# Reading a Nanobody Interface, One Swap at a Time

The target is a MarR-family DNA-binding transcriptional regulator from Arthrobacter.

Target sequence: MPMGYWVRRLDASLQAQLDSTLARVHLSRRQWQVLDTLSAAPVTPAEIRDALRPFNAADGGGGQERDLAALVRRGLVLLLDDRLALTEAGSALRSEAAGLVEAARRELTAGIGADEYSIAVSVLERMSNNADRLASR

Starting nanobody, numbered sequentially along the chain: QVQLVESGGGLVQPGGSLRLSCAASRSIFSNQLVGWYRQAPGKERESVASHFGDGPPNYADSVKGRFTISRDNAKNTVYLQMNSLKPEDTAVYYCTTLNFRILELSWGQGTQVTVSS

This is the structural model for those sequences.
């Protein structure tokens, strides 16, 4: 099968796997990004907006409203003065999710050597750059 | 930009009640976290109450059982019912909204509440 087939199949499988892993703890990828960002420190709404920018291009921002509202409703995130912060429950859930994500990542690379993985990443990056150059012609 | 105007503050004796109102210039209920904060002289601002959607409100421990946040969607207005007022409730009270779609936080100019024996 050509490389393009495997790239599309792997990308879809990786996204589905991450979604499935986060679903075990009732989180979307956007919600995970918020909890992970807040695990370091309380941050302003503007800082959360910056962290979520990659997700919002896909759905015009409707998913952001829904996902953020759910985090507040579930008691995982609260507003302290001008900053969003994790609650105790939010911190615990973030830690649990992080463990599951790491375990899943380890399973996905089972039987694949670190050198093999590094070469594959390098090849994909280089081909992506070449493709970008061709598209700009 | 939503504009918020607080009203209903004033002077009241300990044990009394007041109802604060926060009128919004446009609808704030479908996509905004609404809240009340207060700041006493010489102290940091603190959260008093907040509410989103049809979920349960949240309250600071110091006001639980005495204060109730509510809203009237038809009037674009948020309320804070304050019962059993104490001198330590004396502060400027601010209405706030956080719009989750654009992550914009808005504040009113505040209304003074004074509880004096």
């Amino acid at each position: 099968m050509p490389m393009g087939y495997w790239v599309r199949r792997l990308d879809a499988s990786l996204q589905a796997q991450l979604d499935s892993t986060l679903a075990r703890v009732h989180l979307s990828r956007r919600q995970w990004q918020v909890l992970d960002t807040l695990s370091a420190a309380p941050v302003t709404p503007a800082e959360i907006r910056d962290a979520l920018r990659p997700f919002n291009a896909a759905d015009g921002g409707g998913g952001q409203e829904r996902d953020l509202a759910a985090l507040v409703r579930r008691g995982l995130v609260l507003l302290l003065d001008d900053r969003l912060a994790l609650t105790e429950a939010g911190s615990a859930l973030r830690s649990e999710a992080a463990g599951l994500v790491e375990a899943a990542r380890r399973e996905l690379t089972a039987g694949i050597g670190a050198d093999e993985y590094s070469i594959a990443v390098s090849v994909l990056e280089r081909m992506s750059n070449n493709a970008d150059r061709l598209a700009s012609r | 930009q939503v504009q918020l105007v607080e009203s209903g503050g004033g002077l009241v004796q300990p044990g009394g009640s007041l109802r604060l109102s926060c009128a919004a210039s446009r609808s704030i209920f479908s996509n905004q976290l609404v809240g009340w904060y207060r700041q006493a002289p010489g102290k940091e601002r603190e959260s008093v109450a907040s509410h989103f959607g049809d979920g349960p409100p949240n309250y600071a421990d110091s006001v639980k059982g005495r204060f109730t946040i509510s809203r009237d969607n038809a009037k674009n207005t948020v309320y804070l019912q304050m019962n059993s007022l104490k001198p330590e409730d004396t502060a400027v009270y601010y209405c706030t909204t956080l719009n989750f779609r654009i992550l914009e936080l808005s504040w009113g100019q505040g209304t003074q509440v004074t509880v004096s024996s």

Every structure here is a computer model, and every binding outcome is a prediction scored from such models, not a laboratory measurement.

## The tip of CDR3

The first candidate carries two neighboring CDR3 swaps, R to K at position 101 and I to T at position 102. Its predicted binding is much weaker, so the starting design remains the template, meaning the best design so far. In the template, both residues make backbone H-bonds, R101 to the target's Q64 and I102 to its R49, and R101 also lies against E65. The model finds no dependable placement for the new pair. K keeps the positive charge of R, so the contacts alone don't explain the size of the drop.

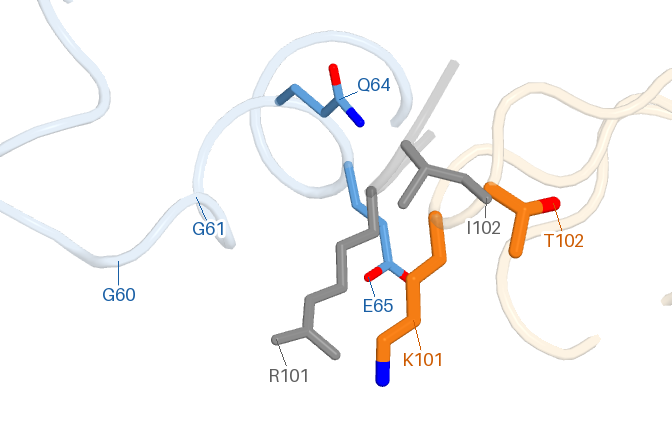
Swaps R101K and I102T near the target's G60, G61, Q64 and E65, with the old side chains in gray, the new ones in orange and the target's residues in blue. In every panel, a dashed line is a polar contact in that particular model; a bond that most other predictions lack is treated as absent in the text.

The next candidate swaps I to W at position 102 and L to V at position 103. Predicted binding is about the same, and the template is kept. V103 still touches the target's P45, I48 and R49 and keeps its backbone H-bond to R49, but loses L68. W102 gives up its own backbone H-bond to R49 for light contact with R49 and Q64. V is greasy like L but smaller, which probably explains why most of the contact at 103 survives.

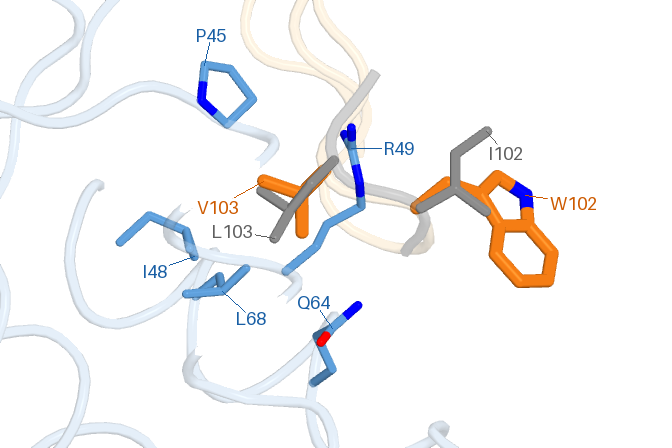
Swaps I102W and L103V beside the target's P45, I48, R49, Q64 and L68.

## CDR1 and the center of CDR3

Here Y replaces two residues: N at position 31 in CDR1 and F at position 100 in CDR3. The modelled interaction gets much weaker, and the template stands. F100 sits among the target's E65, L68, A69 and V72 and makes a backbone H-bond to Q64, while N31 rests on E65. Neither contact can be traced in the candidate, which has no reliable pose. Y adds a polar hydroxyl to the ring of F, perhaps a poor match for greasy L68, A69 and V72, but the two swaps can't be separated.

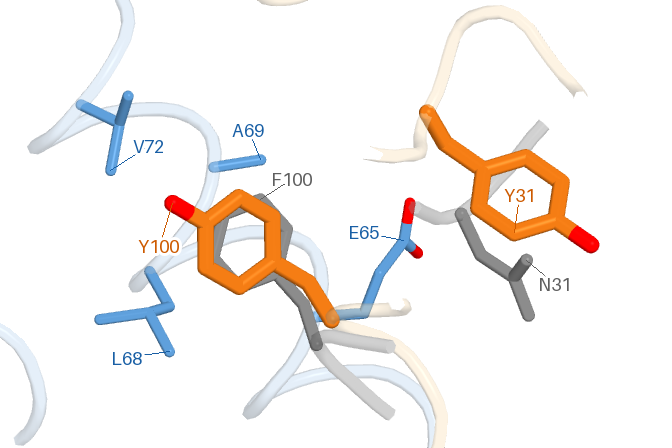
Swaps N31Y and F100Y around the target's E65, L68, A69 and V72.

Now come three swaps among greasy residues: L to F at position 33, F to M at position 100 and L to F at position 103. The modelled interface deteriorates sharply, and the template is unchanged. L33 touches the target's L79, F100 fills the L68 to V72 region, and L103 nestles among P45, I48, R49 and L68. All three replacements are still greasy, so polarity can't be the cause. A change of size and shape at three contact points is a possible one.

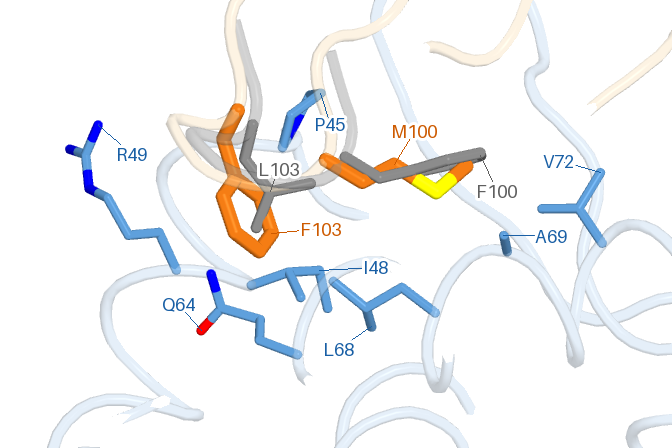
Swaps F100M and L103F near the target's P45, I48, R49, Q64, L68, A69 and V72.

The following candidate swaps S to T at position 30, F to R at position 100 and L to P at position 105. This set is predicted to impair binding severely, and the template holds. S30 has no steady contact with the target, whereas L105 lies against D82 and F100 against E65, L68, A69 and V72. R100 would bring a positive charge to a largely greasy patch, a likely burden despite the nearby acid E65. The effect of P105 can't be told apart from it.

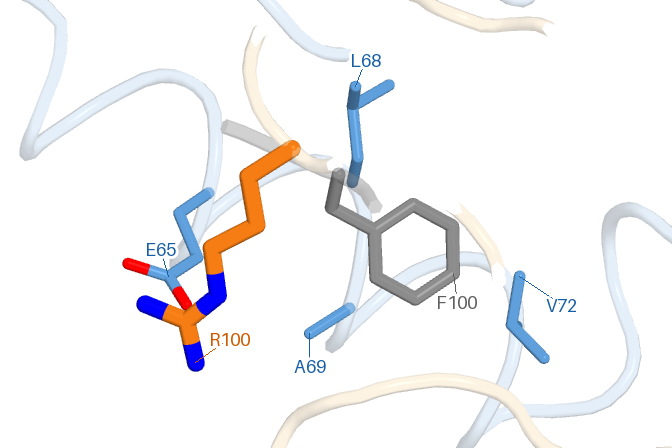
Swap F100R, laid onto the earlier design's pose, with the target's E65, L68, A69 and V72.

## CDR2 joins CDR3

This candidate puts Y at two positions, replacing F at position 52 in CDR2 and R at position 101 in CDR3. Predicted binding falls a long way, leaving the template in place. F52 rests on the target's A69 and R73, and R101 on E65. Y52 keeps an aromatic ring but adds a hydroxyl, while Y101 gives up the positive charge that suits acidic E65. Either could plausibly hurt, and nothing here isolates one from the other.

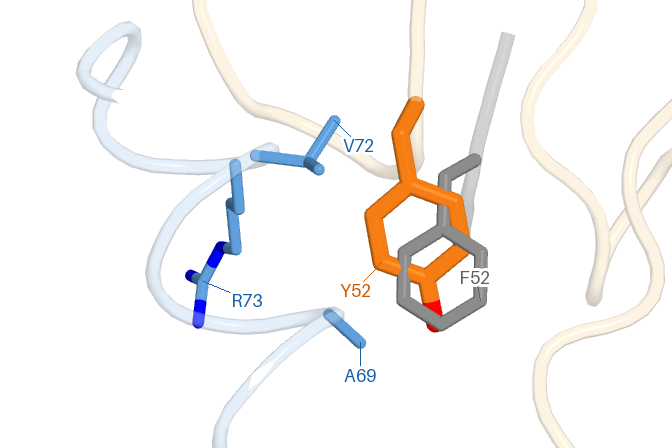
Swap F52Y beside the target's A69, V72 and R73.

Three more swaps arrive together: S to F at position 30, F to D at position 100 and L to Y at position 103. The modelled interaction becomes far weaker, and the template carries on. D100 would place a negative charge close to the target's L68, A69 and V72, and near acidic E65 as well. That is probably unfavorable on both counts, though Y103 also disturbs the residue that meets P45, I48, R49 and L68.

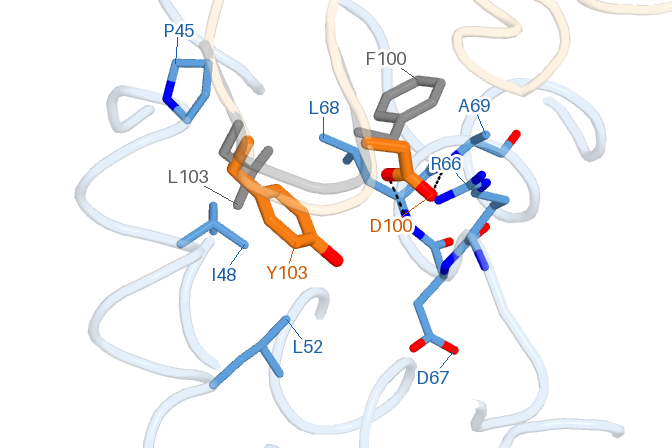
Swaps F100D and L103Y near the target's P45, I48, L52, R66, D67, L68 and A69.

## The edges of the interface

Next, S becomes K at position 30, N becomes Y at position 31 and L becomes Q at position 105. The modelled interface deteriorates greatly, so the template is retained. S30 makes no steady contact, N31 leans on the target's E65, and L105 covers D82. Q105 replaces a greasy side chain with a polar one, yet the contacts don't show which of the three swaps matters most.

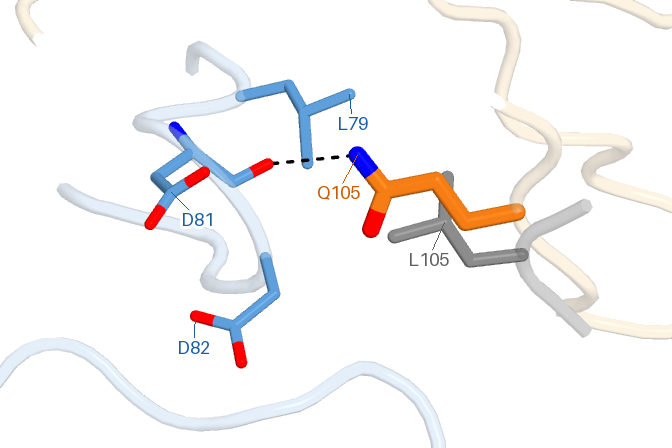
Swap L105Q beside the target's L79, D81 and D82.

A candidate with two CDR2 swaps, G to S at position 53 and N to R at position 58, also takes F to L at position 100. It is predicted to improve binding, and it becomes the new template. L100 keeps the backbone H-bond to the target's Q64 and its contact with L68 and A69, while letting go of E65 and V72. S53 now grazes R73, and R58 reaches lightly toward G75, L78 and T87. L is a smaller greasy residue that still suits L68 and A69, but the gain belongs to the trio.

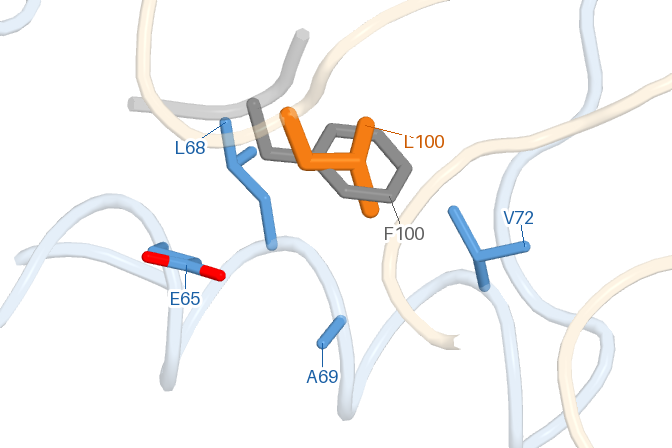
Swap F100L near the target's E65, L68, A69 and V72.

## The CDR2 contact with the helix

From the new template, F becomes A at position 52 and L becomes I at position 98. Predicted binding is weaker, and the template stays. F52 had been resting on the target's A69, V72 and R73, but A52 only grazes V72. I98 keeps P45 and L84 and loses L79. The pose shifts, bringing R45 of the binder into a salt bridge with D82. Even so, the small side chain of A probably leaves too little greasy surface at position 52.

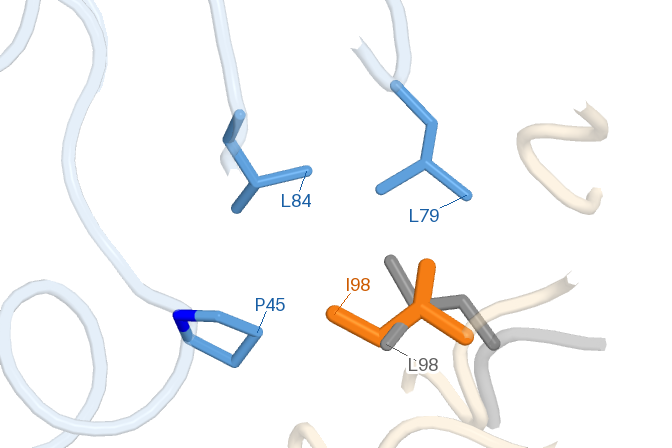
Swap L98I beside the target's P45, L79 and L84.

This candidate swaps R to N at position 58, L to K at position 100 and L to H at position 105. Its predicted binding drops heavily, and the template is untouched. L100 lies on the target's L68 and A69, where the charge of K is likely unwelcome. R58 had light contacts with G75, L78 and T87, and L105 sat against D82. With no trustworthy pose, the three effects stay tangled.

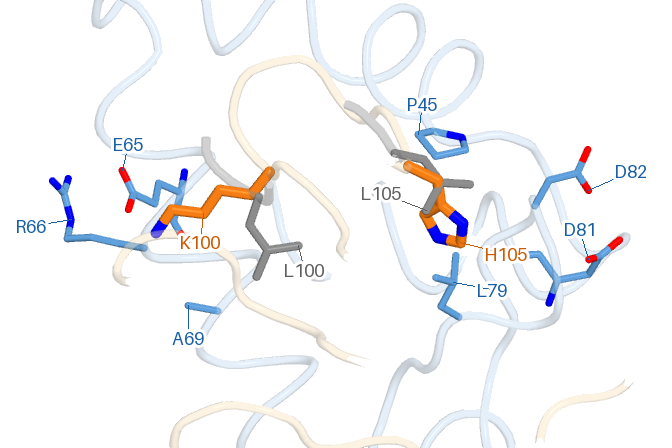
Swaps L100K and L105H, laid onto the earlier design's pose, with the target's P45, E65, R66, A69, L79, D81 and D82.

Here S goes to N at position 53, R to F at position 101 and L to V at position 105. The modelled interaction weakens dramatically, and the template remains. R101 now forms a salt bridge with the target's E65 as well as its backbone H-bond to Q64. F has no charge and can't make that bridge, a probable part of the loss. V105 is greasy like L but smaller, and its share can't be judged.

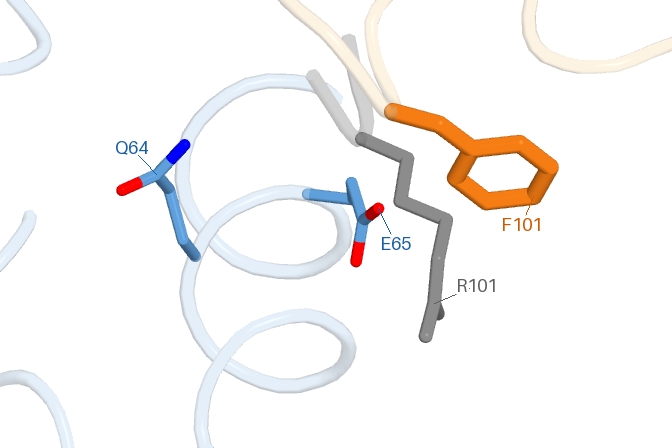
Swap R101F beside the target's Q64 and E65.

Position 52 changes again, F to D, together with I to K at position 102 and L to M at position 103. This combination is predicted to impair binding, though less drastically, and the template is kept. D52 touches only the target's V72, having lost A69 and R73. K102 grazes R49, and M103 keeps most of its surroundings but not Q64. A charged, shorter side chain is a likely mismatch for A69 and V72, and K102 brings a like charge near R49.

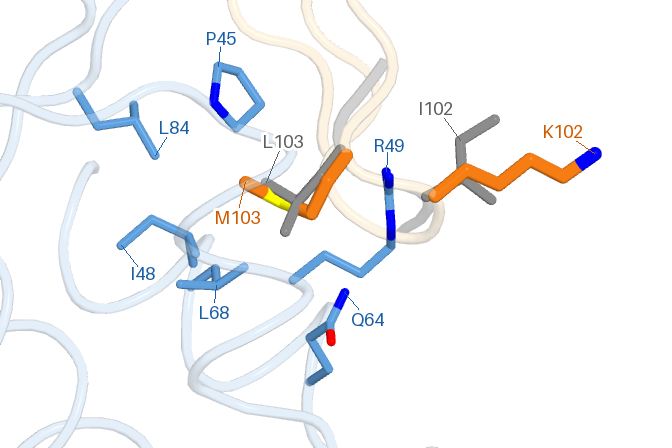
Swaps I102K and L103M near the target's P45, I48, R49, Q64, L68 and L84.

Two swaps follow, R to N at position 58 and I to T at position 102. Predicted binding is much weaker, and the template doesn't change. T102 forms a backbone H-bond to the target's R49, but N58 has no steady contact in place of R58's light touches on G75, L78 and T87. L103 also loses L68. The shorter N probably can't reach as far as R, although such light contacts hardly account for so large a drop.

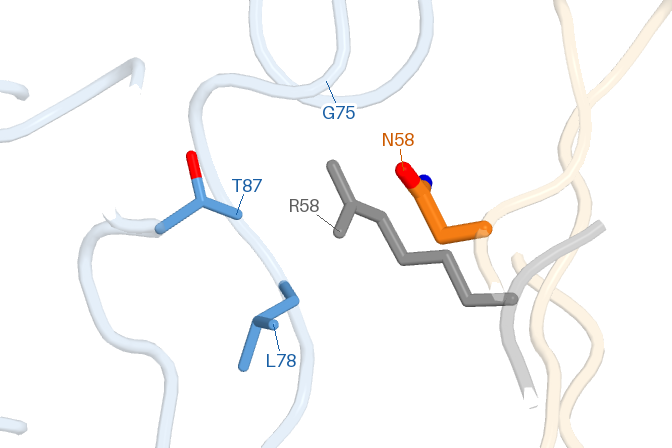
Swap R58N near the target's G75, L78 and T87.

T appears again at position 102 in place of I, this time with F to I at position 52. The modelled interface improves, and this candidate becomes the template. I52 keeps all three of F52's contacts, the target's A69, V72 and R73, and T102 again makes the backbone H-bond to R49. Elsewhere, S53 gains a backbone H-bond to R73, and L100 regains E65. I is greasy but not aromatic, which suggests that this spot needs greasy bulk rather than a ring.

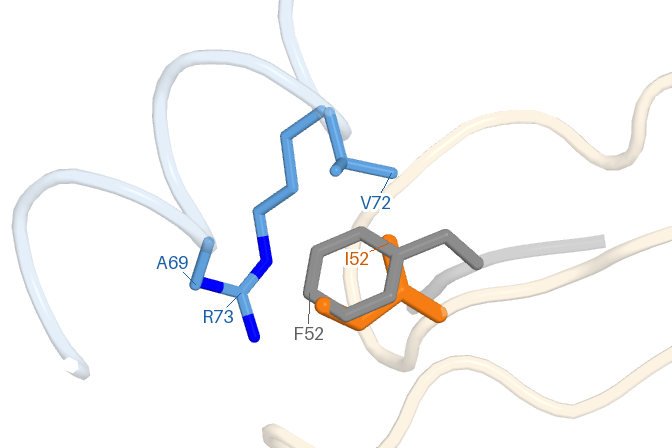
Swap F52I beside the target's A69, V72 and R73.

## CDR1 and the acidic neighbor of CDR3

Three swaps come next: L to I at position 33, D to G at position 54 and R to K at position 101. Predicted binding hardly moves, so the template is kept. I33 holds the target's V72 and adds L79, while G54 grazes R73 just as D54 did. K101 keeps both the backbone H-bond to Q64 and the contact with E65, plausibly because it has the same charge as R. Y37 loses L79 and L103 loses L68, which may offset the gains.

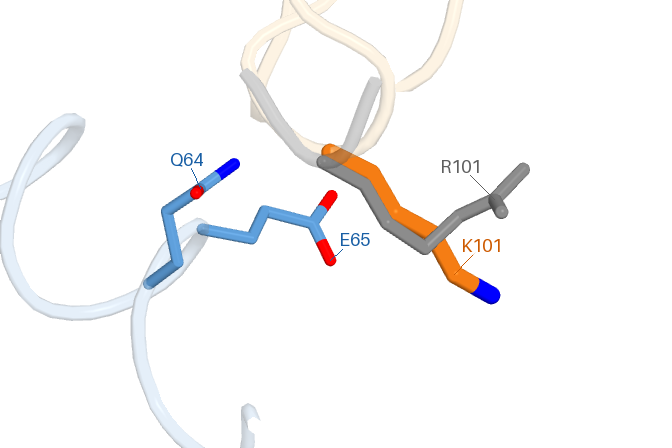
Swap R101K beside the target's Q64 and E65.

The same L to I at position 33 and R to K at position 101 are now tried with D54 left alone. The modelled interaction is again about level, and the template stays. The contacts at 33 and 101 match those of the previous candidate, as do the losses at Y37 and L103. The two candidates differ only at position 54, so D to G there appears to matter little.

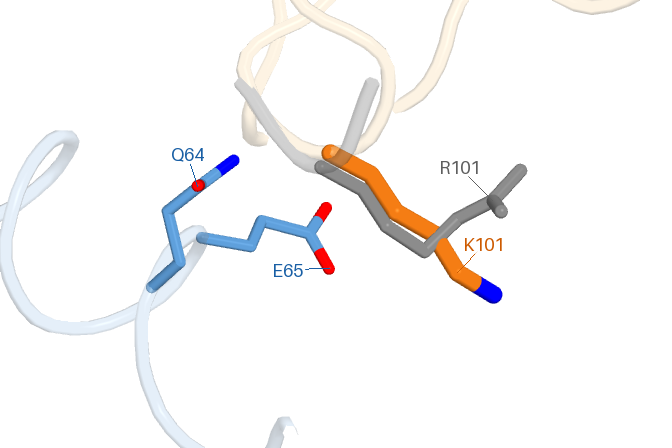
Swap R101K, with position 54 unchanged, near the target's Q64 and E65.

## The finished complex

The overall best is the candidate that brought I52 and T102 together, built on S53, R58 and L100. Its predicted binding is far stronger than the starting design's, and its modelled interface is held with moderate confidence.

Final nanobody: QVQLVESGGGLVQPGGSLRLSCAASRSIFSNQLVGWYRQAPGKERESVASHISDGPPRYADSVKGRFTISRDNAKNTVYLQMNSLKPEDTAVYYCTTLNLRTLELSWGQGTQVTVSS

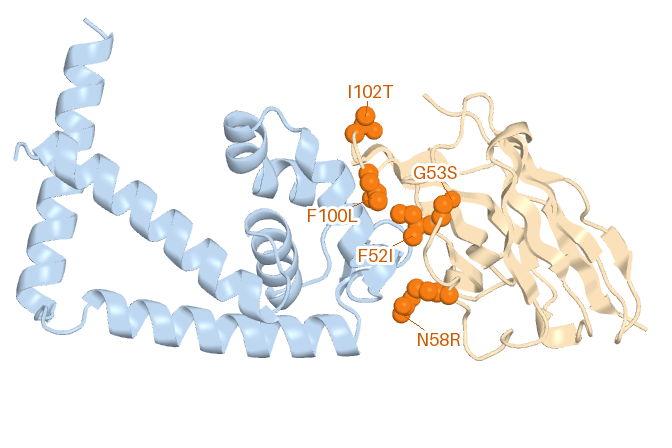
The whole final complex, with the target in pale blue, the binder in pale orange and the side chains that differ from the start as orange spheres.

## What this target wants from a binder

The predictions favor greasy side chains against the target's helices. At position 52, I does best beside A69, V72 and R73, while A, D and Y all accompany losses. At position 100, L suits L68 and A69; Y, M and the charged R, D and K each appear in much weaker candidates, always with other swaps. At position 103, L is the safest choice for the pocket around P45, I48 and R49. V is tolerated, but F, Y and M come with losses.

Charge helps at the edges. R45 pairs with D81 and is never varied. Position 101 favors a positive side chain near E65: K holds level with R in two candidates, though not in the first, and Y and F coincide with large drops. At position 58, R is the better bet, since N twice accompanies a steep fall.

Position 102 works mainly through its backbone H-bond to R49, and T serves well in the final setting. L or I fits position 33. Keeping N31 and L105 is prudent, because every candidate that changes either one is predicted to be much weaker, even if neither was ever tested alone.